The starting design is an antibody Fv modelled against a DUF7793 domain-containing protein from Chitinophagaceae, where it sits over the end of a helix and the loop that follows.

Target: MELDTPYLHLRIKDNLLVGTYPGNLHIDLDIAHAIVRTRLSFTGGRNMPSIIMSQGVVSMDKPAREYLASEEGTLGLSASAIVVSSPFSRFLGNFFLRVNKPRKMPVKIFTDRLRAEEWLQQFIQQD

Starting design: VH: QVQLVQSGAEVKKPGASVKVSCKAFGYTFIDHVIHWVRQAPGQGLEWVGWIYPKTDATNYAQKFQGRVTMTRDTSISTAYMELSRLRSDDTAVYYCARQNQNTGALEIWGQGTMVTVSS VL: DIQMTQSPSSVSASVGDRVTIACRASESIPNNLNWYQQRPGKAPQLLIYAASRLQSGVPSRFSGSGSGTDFTLTINSLQPEDFATYYCQQSFQGVTTFGGGTKLEIK

The two are predicted to dock like this:
Amino acid sequence: MELDTPYLHLRIKDNLLVGTYPGNLHIDLDIAHAIVRTRLSFTGGRNMPSIIMSQGVVSMDKPAREYLASEEGTLGLSASAIVVSSPFSRFLGNFFLRVNKPRKMPVKIFTDRLRAEEWLQQFIQQD
Amino acid sequence: QVQLVQSGAEVKKPGASVKVSCKAFGYTFIDHVIHWVRQAPGQGLEWVGWIYPKTDATNYAQKFQGRVTMTRDTSISTAYMELSRLRSDDTAVYYCARQNQNTGALEIWGQGTMVTVSS
Amino acid sequence: DIQMTQSPSSVSASVGDRVTIACRASESIPNNLNWYQQRPGKAPQLLIYAASRLQSGVPSRFSGSGSGTDFTLTINSLQPEDFATYYCQQSFQGVTTFGGGTKLEIK
Repeated sequence: MELDTPYLHLRIKDNLLVGTYPGNLHIDLDIAHAIVRTRLSFTGGRNMPSIIMSQGVVSMDKPAREYLASEEGTLGLSASAIVVSSPFSRFLGNFFLRVNKPRKMPVKIFTDRLRAEEWLQQFIQQD
Repeated sequence: QVQLVQSGAEVKKPGASVKVSCKAFGYTFIDHVIHWVRQAPGQGLEWVGWIYPKTDATNYAQKFQGRVTMTRDTSISTAYMELSRLRSDDTAVYYCARQNQNTGALEIWGQGTMVTVSS
Repeated sequence: DIQMTQSPSSVSASVGDRVTIACRASESIPNNLNWYQQRPGKAPQLLIYAASRLQSGVPSRFSGSGSGTDFTLTINSLQPEDFATYYCQQSFQGVTTFGGGTKLEIK
């Protein structure tokens, strides 16, 4: 149950969407649009609680960052656990956390994937 | 009351195009993916594709790539499916259906539109 | 693409019988497996979502179970209105696939 592209690996495991950016990834606006299109295509436009493994991203243009933070850029993410391990990934995580404050989508930053998975269990559709 | 109301039956010749409409009532149109599903006489359900009205994103079954176009007009809460280069085996009832955004289930269906392609 | 194999293709049964319909996925899928009922001349209606959950208004004689590749729909104590065609459906990876259908006929 996987999709692999040059800019994003997607997997659904235990009703969680797991997104992994490949190493040395530079994200411009075109790639940002492709990320969102690929995610929506993969999930069939469903809202899913998601883990974002952000360690592979080494740069992101300002237009790309703003697009990914926009309403369109967050479609299909019912909650987001951002796993960070580098200074740049932490900068990105903090940026997305800050810009998401006026929205009610739950966003949280983790350094440990298992903790992120535990936190996301509350958002998995049970009923 | 949540419902999807489709345009009326169509009779077409091979090679023509058809455009079926699906008007949404009773909910926020742009918040749900709309699927198109067809059923040839005496046959099972066949998925054609979906459109996400909020972003205009689409995904089409491989069989229909290059022949189907799904669009929407958010000002009138209406989705459209256009199928071109019709052939006799496109004769079917075409349904639109609203997706539940969490489960992927098709929870609300239109009444269906019969498209007949006669040679 | 994930293919859904539905069996049997048809079944004859009497009012009051218990009927089980199977759906098998070509690879392991999440619990995003749904079941629909289609009465003759009508649009399909959702019965079961997330493999085992009853849609609002669906009688409790319907139940769904299964995981991975193997899923079942069970109808306990068939009623006259239950004679219809049943379809399973999955929407994993943004592609929707229906089973071939099971026609349930009165004996």

All structures and changes in binding described here are computed, not measured. Residues are numbered sequentially along each chain; binder residues carry VH or VL, and unlabelled residues are the target's.

At the centre, VH Q99 and VH Q101 hydrogen-bond to the loop backbone at G44, G45 and N47. CDR-H2 covers L40, S41 and L75, with a salt bridge from VH K54 to E71. CDR-L3 meets M1, I12 and F42, while VL Y49 and VL R53 reach the terminal D127. Each mutant is compared with the template, the best design so far.

VH Q101 bonds to the backbone of G45 and N47, and VL Q93 lies against F42, pairing with its backbone. What does VH Q101R/VL Q93V do?

Prediction: Modelled binding is sharply reduced, and the Fv cannot be placed reliably. Losing the glutamine's bond to G45 may matter, but the substitutions are not tested separately.

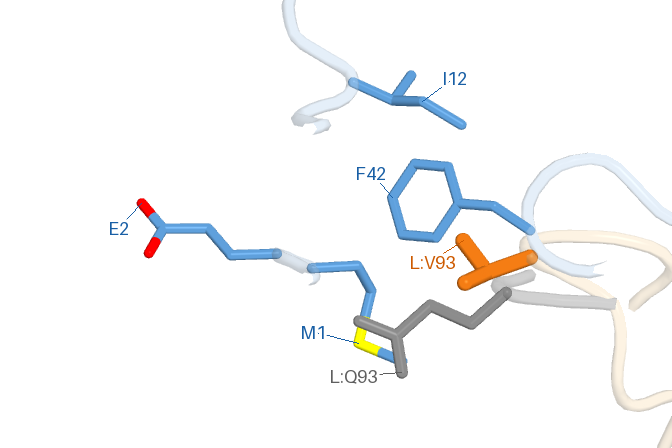
VL Q93V beside M1, E2, I12 and F42, with the old side chain gray, the new one orange and target residues blue. Here and below, any dashes link polar atoms that lie close in one sampled model; a bond that most other predictions lack is treated as absent in the text.

VL S28, in CDR-L1, has no consistent contact with the target. How does VL S28I fare?

Prediction: The modelled interface deteriorates badly, leaving no dependable arrangement. The contacts do not explain why.

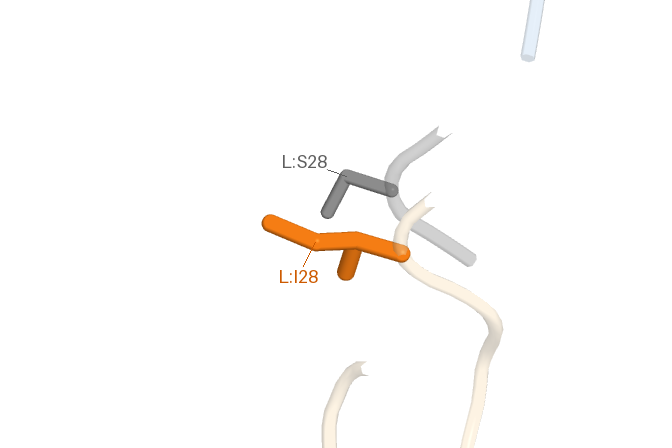
VL S28I, with no target residue near enough to draw.

VH T55, in CDR-H2, rests against E72 and L75. What follows from VH T55Y?

Prediction: Computed binding is greatly reduced, and the docking becomes uncertain. An aromatic ring may be too bulky for the space threonine occupies.

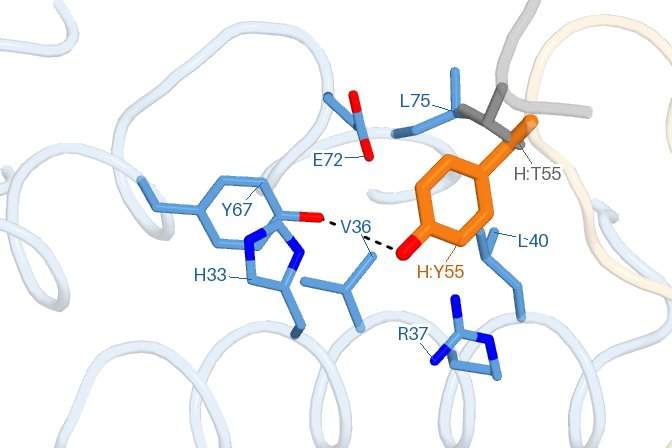
VH T55Y among target residues including R37, L40, E72 and L75.

VH T103, in CDR-H3, only grazes R46. What happens with VH T103D?

Prediction: There is a large drop in predicted binding, with no trustworthy model of the complex. Aspartate can pair with arginine, but here the charge may shed water without finding the geometry for a salt bridge.

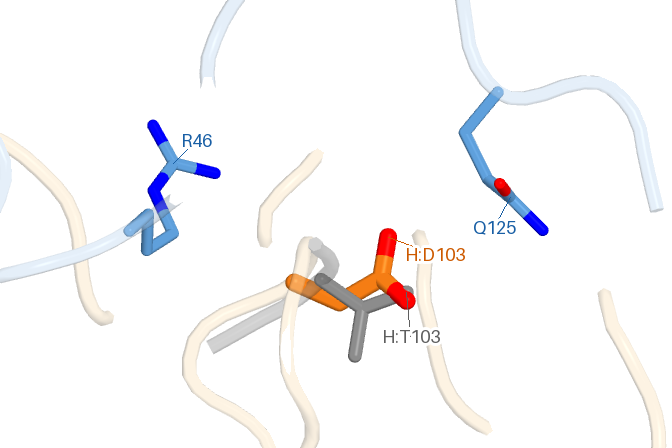
VH T103D overlaid on the template's pose, near R46 and Q125.

VH K54 pairs with E71 and touches L75, while VL Q93 contacts F42. What is the effect of VH K54D/VL Q93L?

Prediction: The modelled interface deteriorates severely, and its geometry is unresolved. An acid facing E71 plausibly turns attraction into repulsion, though the VL substitution could also contribute.

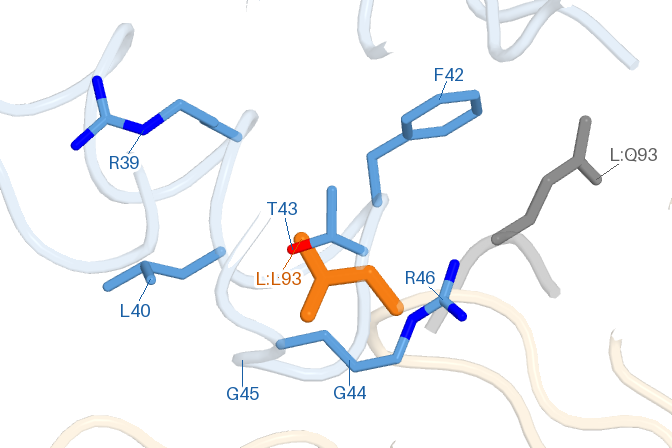
VL Q93L overlaid on the template's pose, with target residues including F42, T43 and R46.

VL E27, in CDR-L1, brushes M1. Does VL E27L change anything?

Prediction: Expected binding is much reduced, and no clear placement emerges. So slight a contact does not account for the loss. The starting design remains the template.

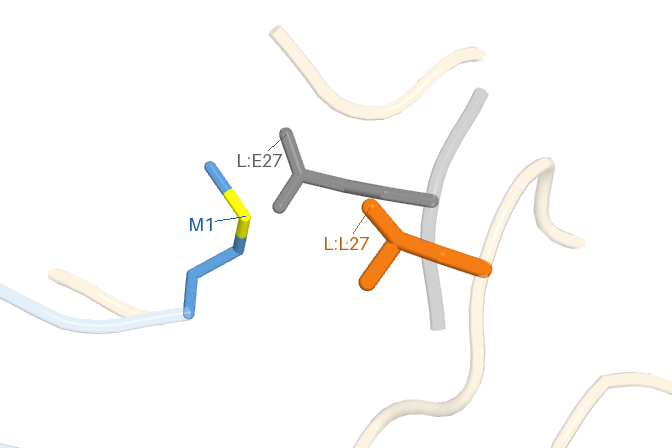
VL E27L beside M1.

VH A57, in CDR-H2, makes no lasting target contact. What does VH A57L bring?

Prediction: The modelled interface improves greatly, and this mutant becomes the template. Leucine reaches L40 and S41, probably covering helix surface that alanine is too short to meet. Elsewhere, VH N102 gains a hydrogen bond to N47 and VL Q93 gains one to the M1 backbone, while VH Y52 leaves L40 and VH T55 leaves E72.

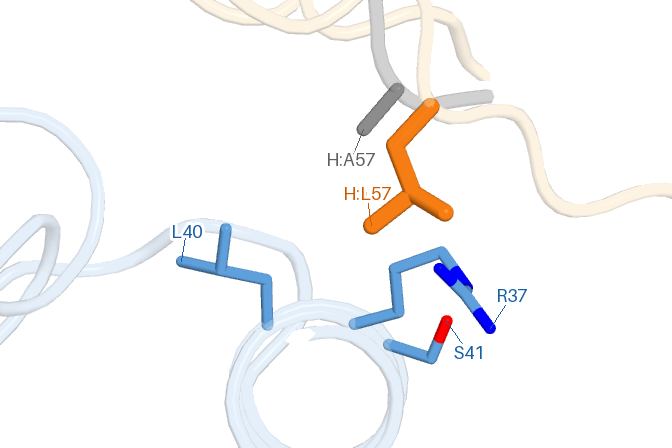
VH A57L with R37, L40 and S41.

In CDR-L3, VL F92 touches M1 and I12, and VL Q93 now bonds to M1 and lies against M1 and F42. How does VL F92L/Q93V compare?

Prediction: Computed binding is much improved, and both substitutions enter the template. VL L92 keeps I12 and bonds to R46 through its backbone, while VL V93 stays against M1. Hydrogen bonds appear from VH N59 to the S41 backbone and from VL N32 to N15, and VH T55 regains E72. Smaller aliphatic side chains may seat the loop better on this nonpolar patch, but neither can be credited alone.

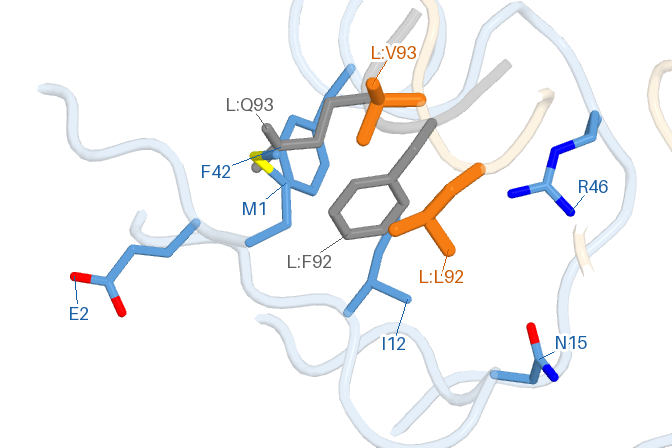
VL F92L/Q93V with M1, E2, I12, N15, F42 and R46.

VL S91, also in CDR-L3, hydrogen-bonds to R46 through its backbone. What comes of VL S91W?

Prediction: The modelled interface deteriorates markedly. Tryptophan lies against R46, but the hydrogen bond is gone, as is the one from VH N59 to S41. CDR-H2 also loses contacts with R37 and E72. Although new contacts form with G45, S41 and F42, the large ring seems to shift the Fv into a poorer fit.

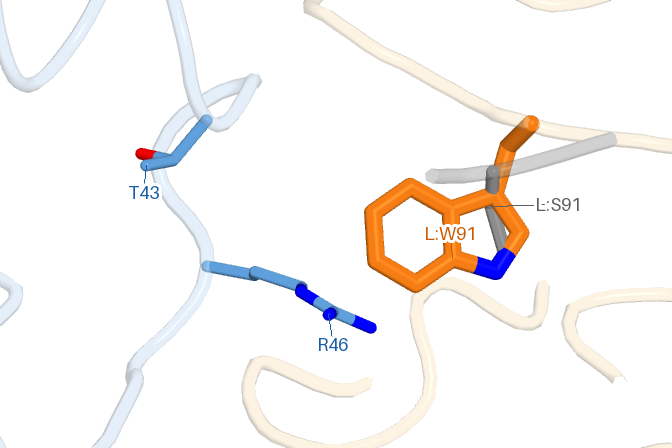
VL S91W beside T43 and R46.

VH T55 touches only E72 in the current template. What does VH T55I do?

Prediction: Modelled binding is improved, and the substitution is carried forward. Isoleucine contacts both E72 and L75, and its backbone bonds to R37. VL N32 adds a bond to R46, and VL V93 reaches F42. Branched like threonine but nonpolar, isoleucine probably suits L75 without the bulk of the tyrosine tried earlier.

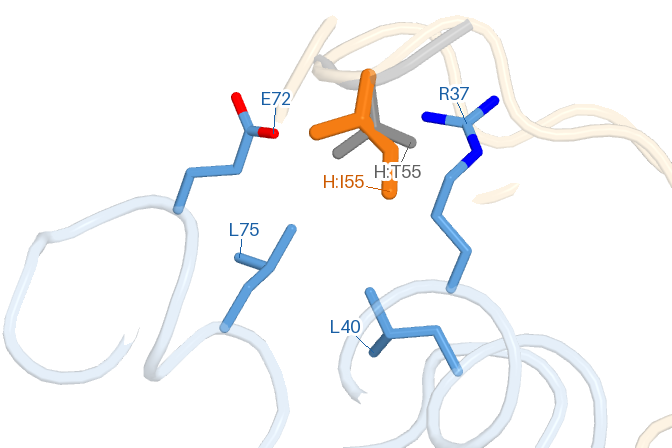
VH T55I with R37, L40, E72 and L75.

The framework residue VL Y49 now just skims D127, while VL R53, in CDR-L2, forms a salt bridge with it. What about VL Y49M/R53K?

Prediction: Expected binding is essentially unchanged, so the template stays. Methionine finds no regular partner, and lysine touches D127 without the salt bridge. This pairing may be worth little, as is common at exposed chain ends.

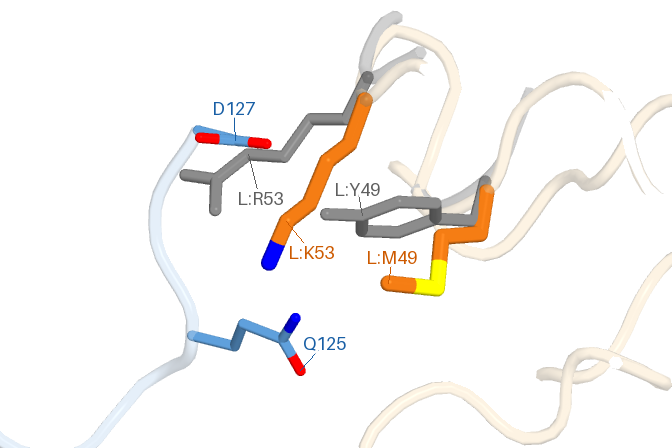
VL Y49M/R53K near Q125 and D127.

VH N102, in CDR-H3, hydrogen-bonds to R46, N47 and D127 and lies along Q126 and D127. How does VH N102Q fare?

Prediction: Computed binding holds about level, and asparagine is retained. Glutamine keeps the backbone bond to R46 and touches N47, but gives up the other bonds and the target's tail. Those contacts therefore appear dispensable.

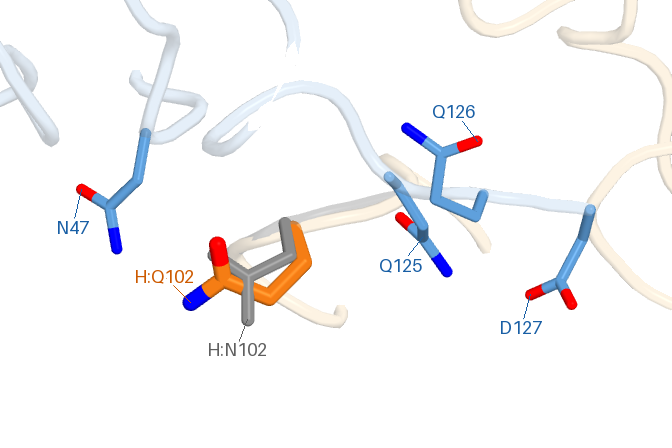
VH N102Q with N47, Q125, Q126 and D127.

VH I55 contacts E72 and L75 and bonds to R37, while VH G104, in CDR-H3, scarcely meets R46. What follows from VH I55M/G104E?

Prediction: The modelled interface deteriorates steeply, with no reliable structure to inspect. Glutamate may crowd a spot suited to glycine, or methionine may fit less well than isoleucine; the pair leaves this open.

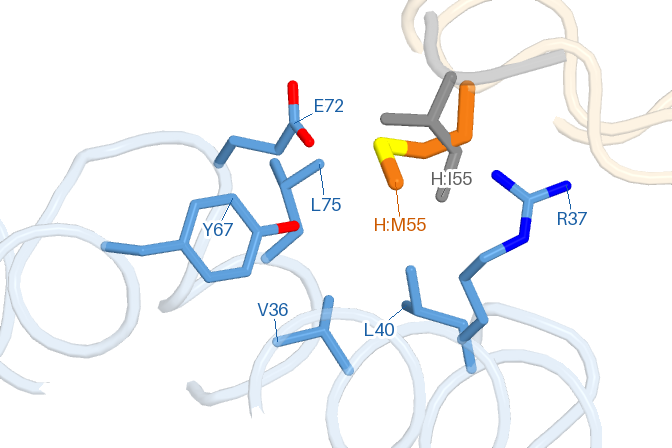
VH I55M with V36, R37, L40, Y67, E72 and L75.

VL V93 sits against M1 and F42. What is the effect of VL V93L?

Prediction: Little changes in predicted binding, and valine stays. Leucine touches the same residues, suggesting that either aliphatic side chain serves.

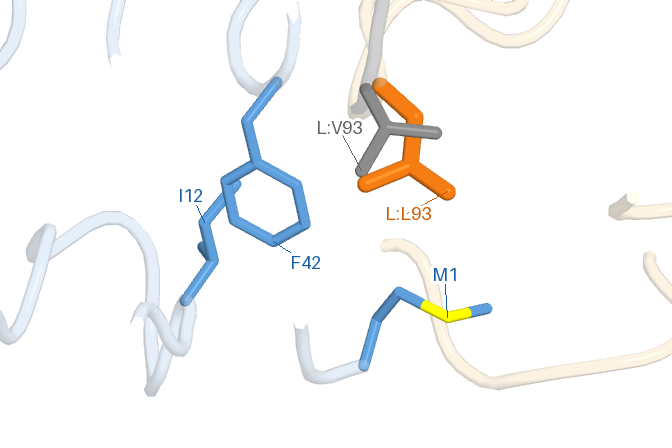
VL V93L with M1, I12 and F42.

VH N59, in CDR-H2, bonds to the S41 backbone, and VL L92 rests on I12. What happens with VH N59Q/VL L92I?

Prediction: Modelled binding is about the same, and neither substitution is kept. Glutamine preserves the S41 bond. Isoleucine touches M1 and I12 and bonds to R46 through its backbone, but VL N32 loses its bonds to N15 and R46. The gains and losses may cancel.

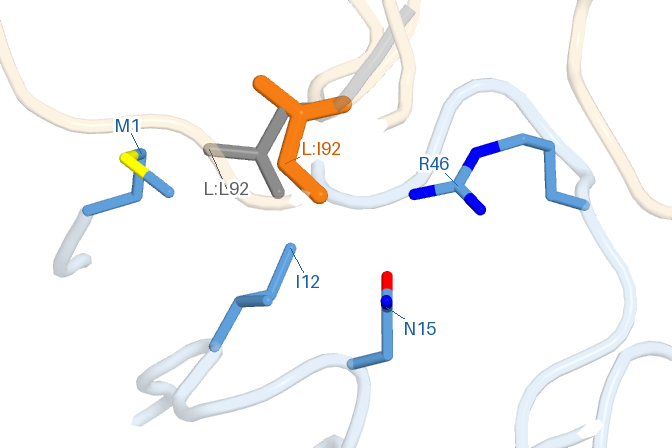
VL L92I with M1, I12, N15 and R46.

VL A50, in CDR-L2, has no regular partner on the target. Does VL A50S matter?

Prediction: The modelled interface is neither clearly better nor worse, so the template stands. Serine makes only glancing contact with D127, probably too little to count.

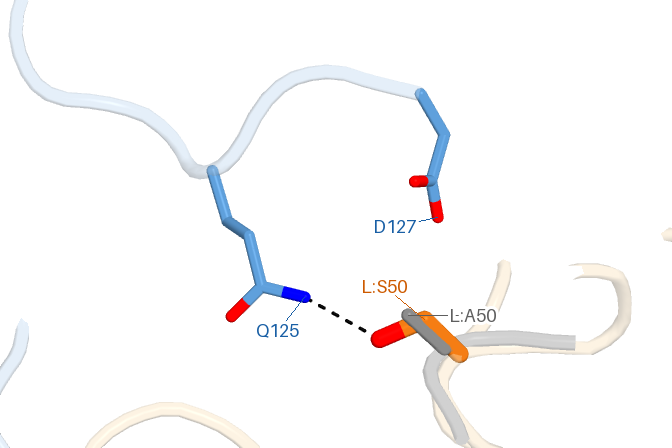
VL A50S near Q125 and D127.

VH L57 lies against R37 and L40, and VL V93 against M1 and F42. How does VH L57Q/VL V93Y compare?

Prediction: Computed binding is roughly unchanged, and the pair is not adopted. Glutamine keeps the leucine's contacts and bonds to S41 and the R37 backbone, while tyrosine adds I12. VH W50 and VH I55 pick up L40, but hydrogen bonds are lost from VH I55 to R37, VH N102 to N47 and VL N32 to R46. This looks like an even trade.

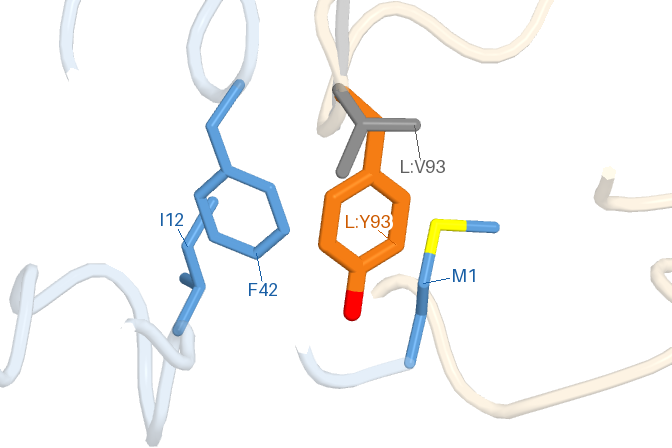
VL V93Y with M1, I12 and F42.

The best design overall carries VH T55I/A57L and VL F92L/Q93V. Its predicted binding is greatly improved over the start, and its interface is modelled with confidence.

Final design: VH: QVQLVQSGAEVKKPGASVKVSCKAFGYTFIDHVIHWVRQAPGQGLEWVGWIYPKIDLTNYAQKFQGRVTMTRDTSISTAYMELSRLRSDDTAVYYCARQNQNTGALEIWGQGTMVTVSS VL: DIQMTQSPSSVSASVGDRVTIACRASESIPNNLNWYQQRPGKAPQLLIYAASRLQSGVPSRFSGSGSGTDFTLTINSLQPEDFATYYCQQSLVGVTTFGGGTKLEIK

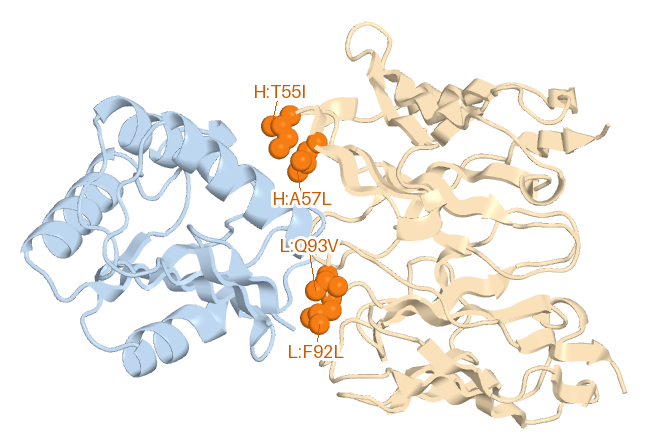
The final complex, with the target pale blue, the binder pale orange and side chains that differ from the start as orange spheres.

Against this target, the predictions favor a CDR-H2 that covers the surface around R37, L40 and L75. That means a compact nonpolar side chain such as isoleucine at VH 55, and one long enough to reach the helix at VH 57: leucine, or glutamine in the pair tested. Facing M1, I12 and F42, they favor an aliphatic residue at VL 92 together with a hydrophobic one at VL 93, where size is flexible.

The favored designs also keep VH K54 opposite E71, amide side chains at VH 59, 99 and 101 for the target's backbone, and a small residue at VL 91 beside R46. Contacts with the target's tail appear to matter less. The predictions argue against large aromatics at VH 55 and VL 91, aspartate at VH 103, and the hydrophobic substitutions tried at VL 27 and 28. Acids at VH 54 and 104 and arginine at VH 101 are also suspect, though each appears only alongside another substitution.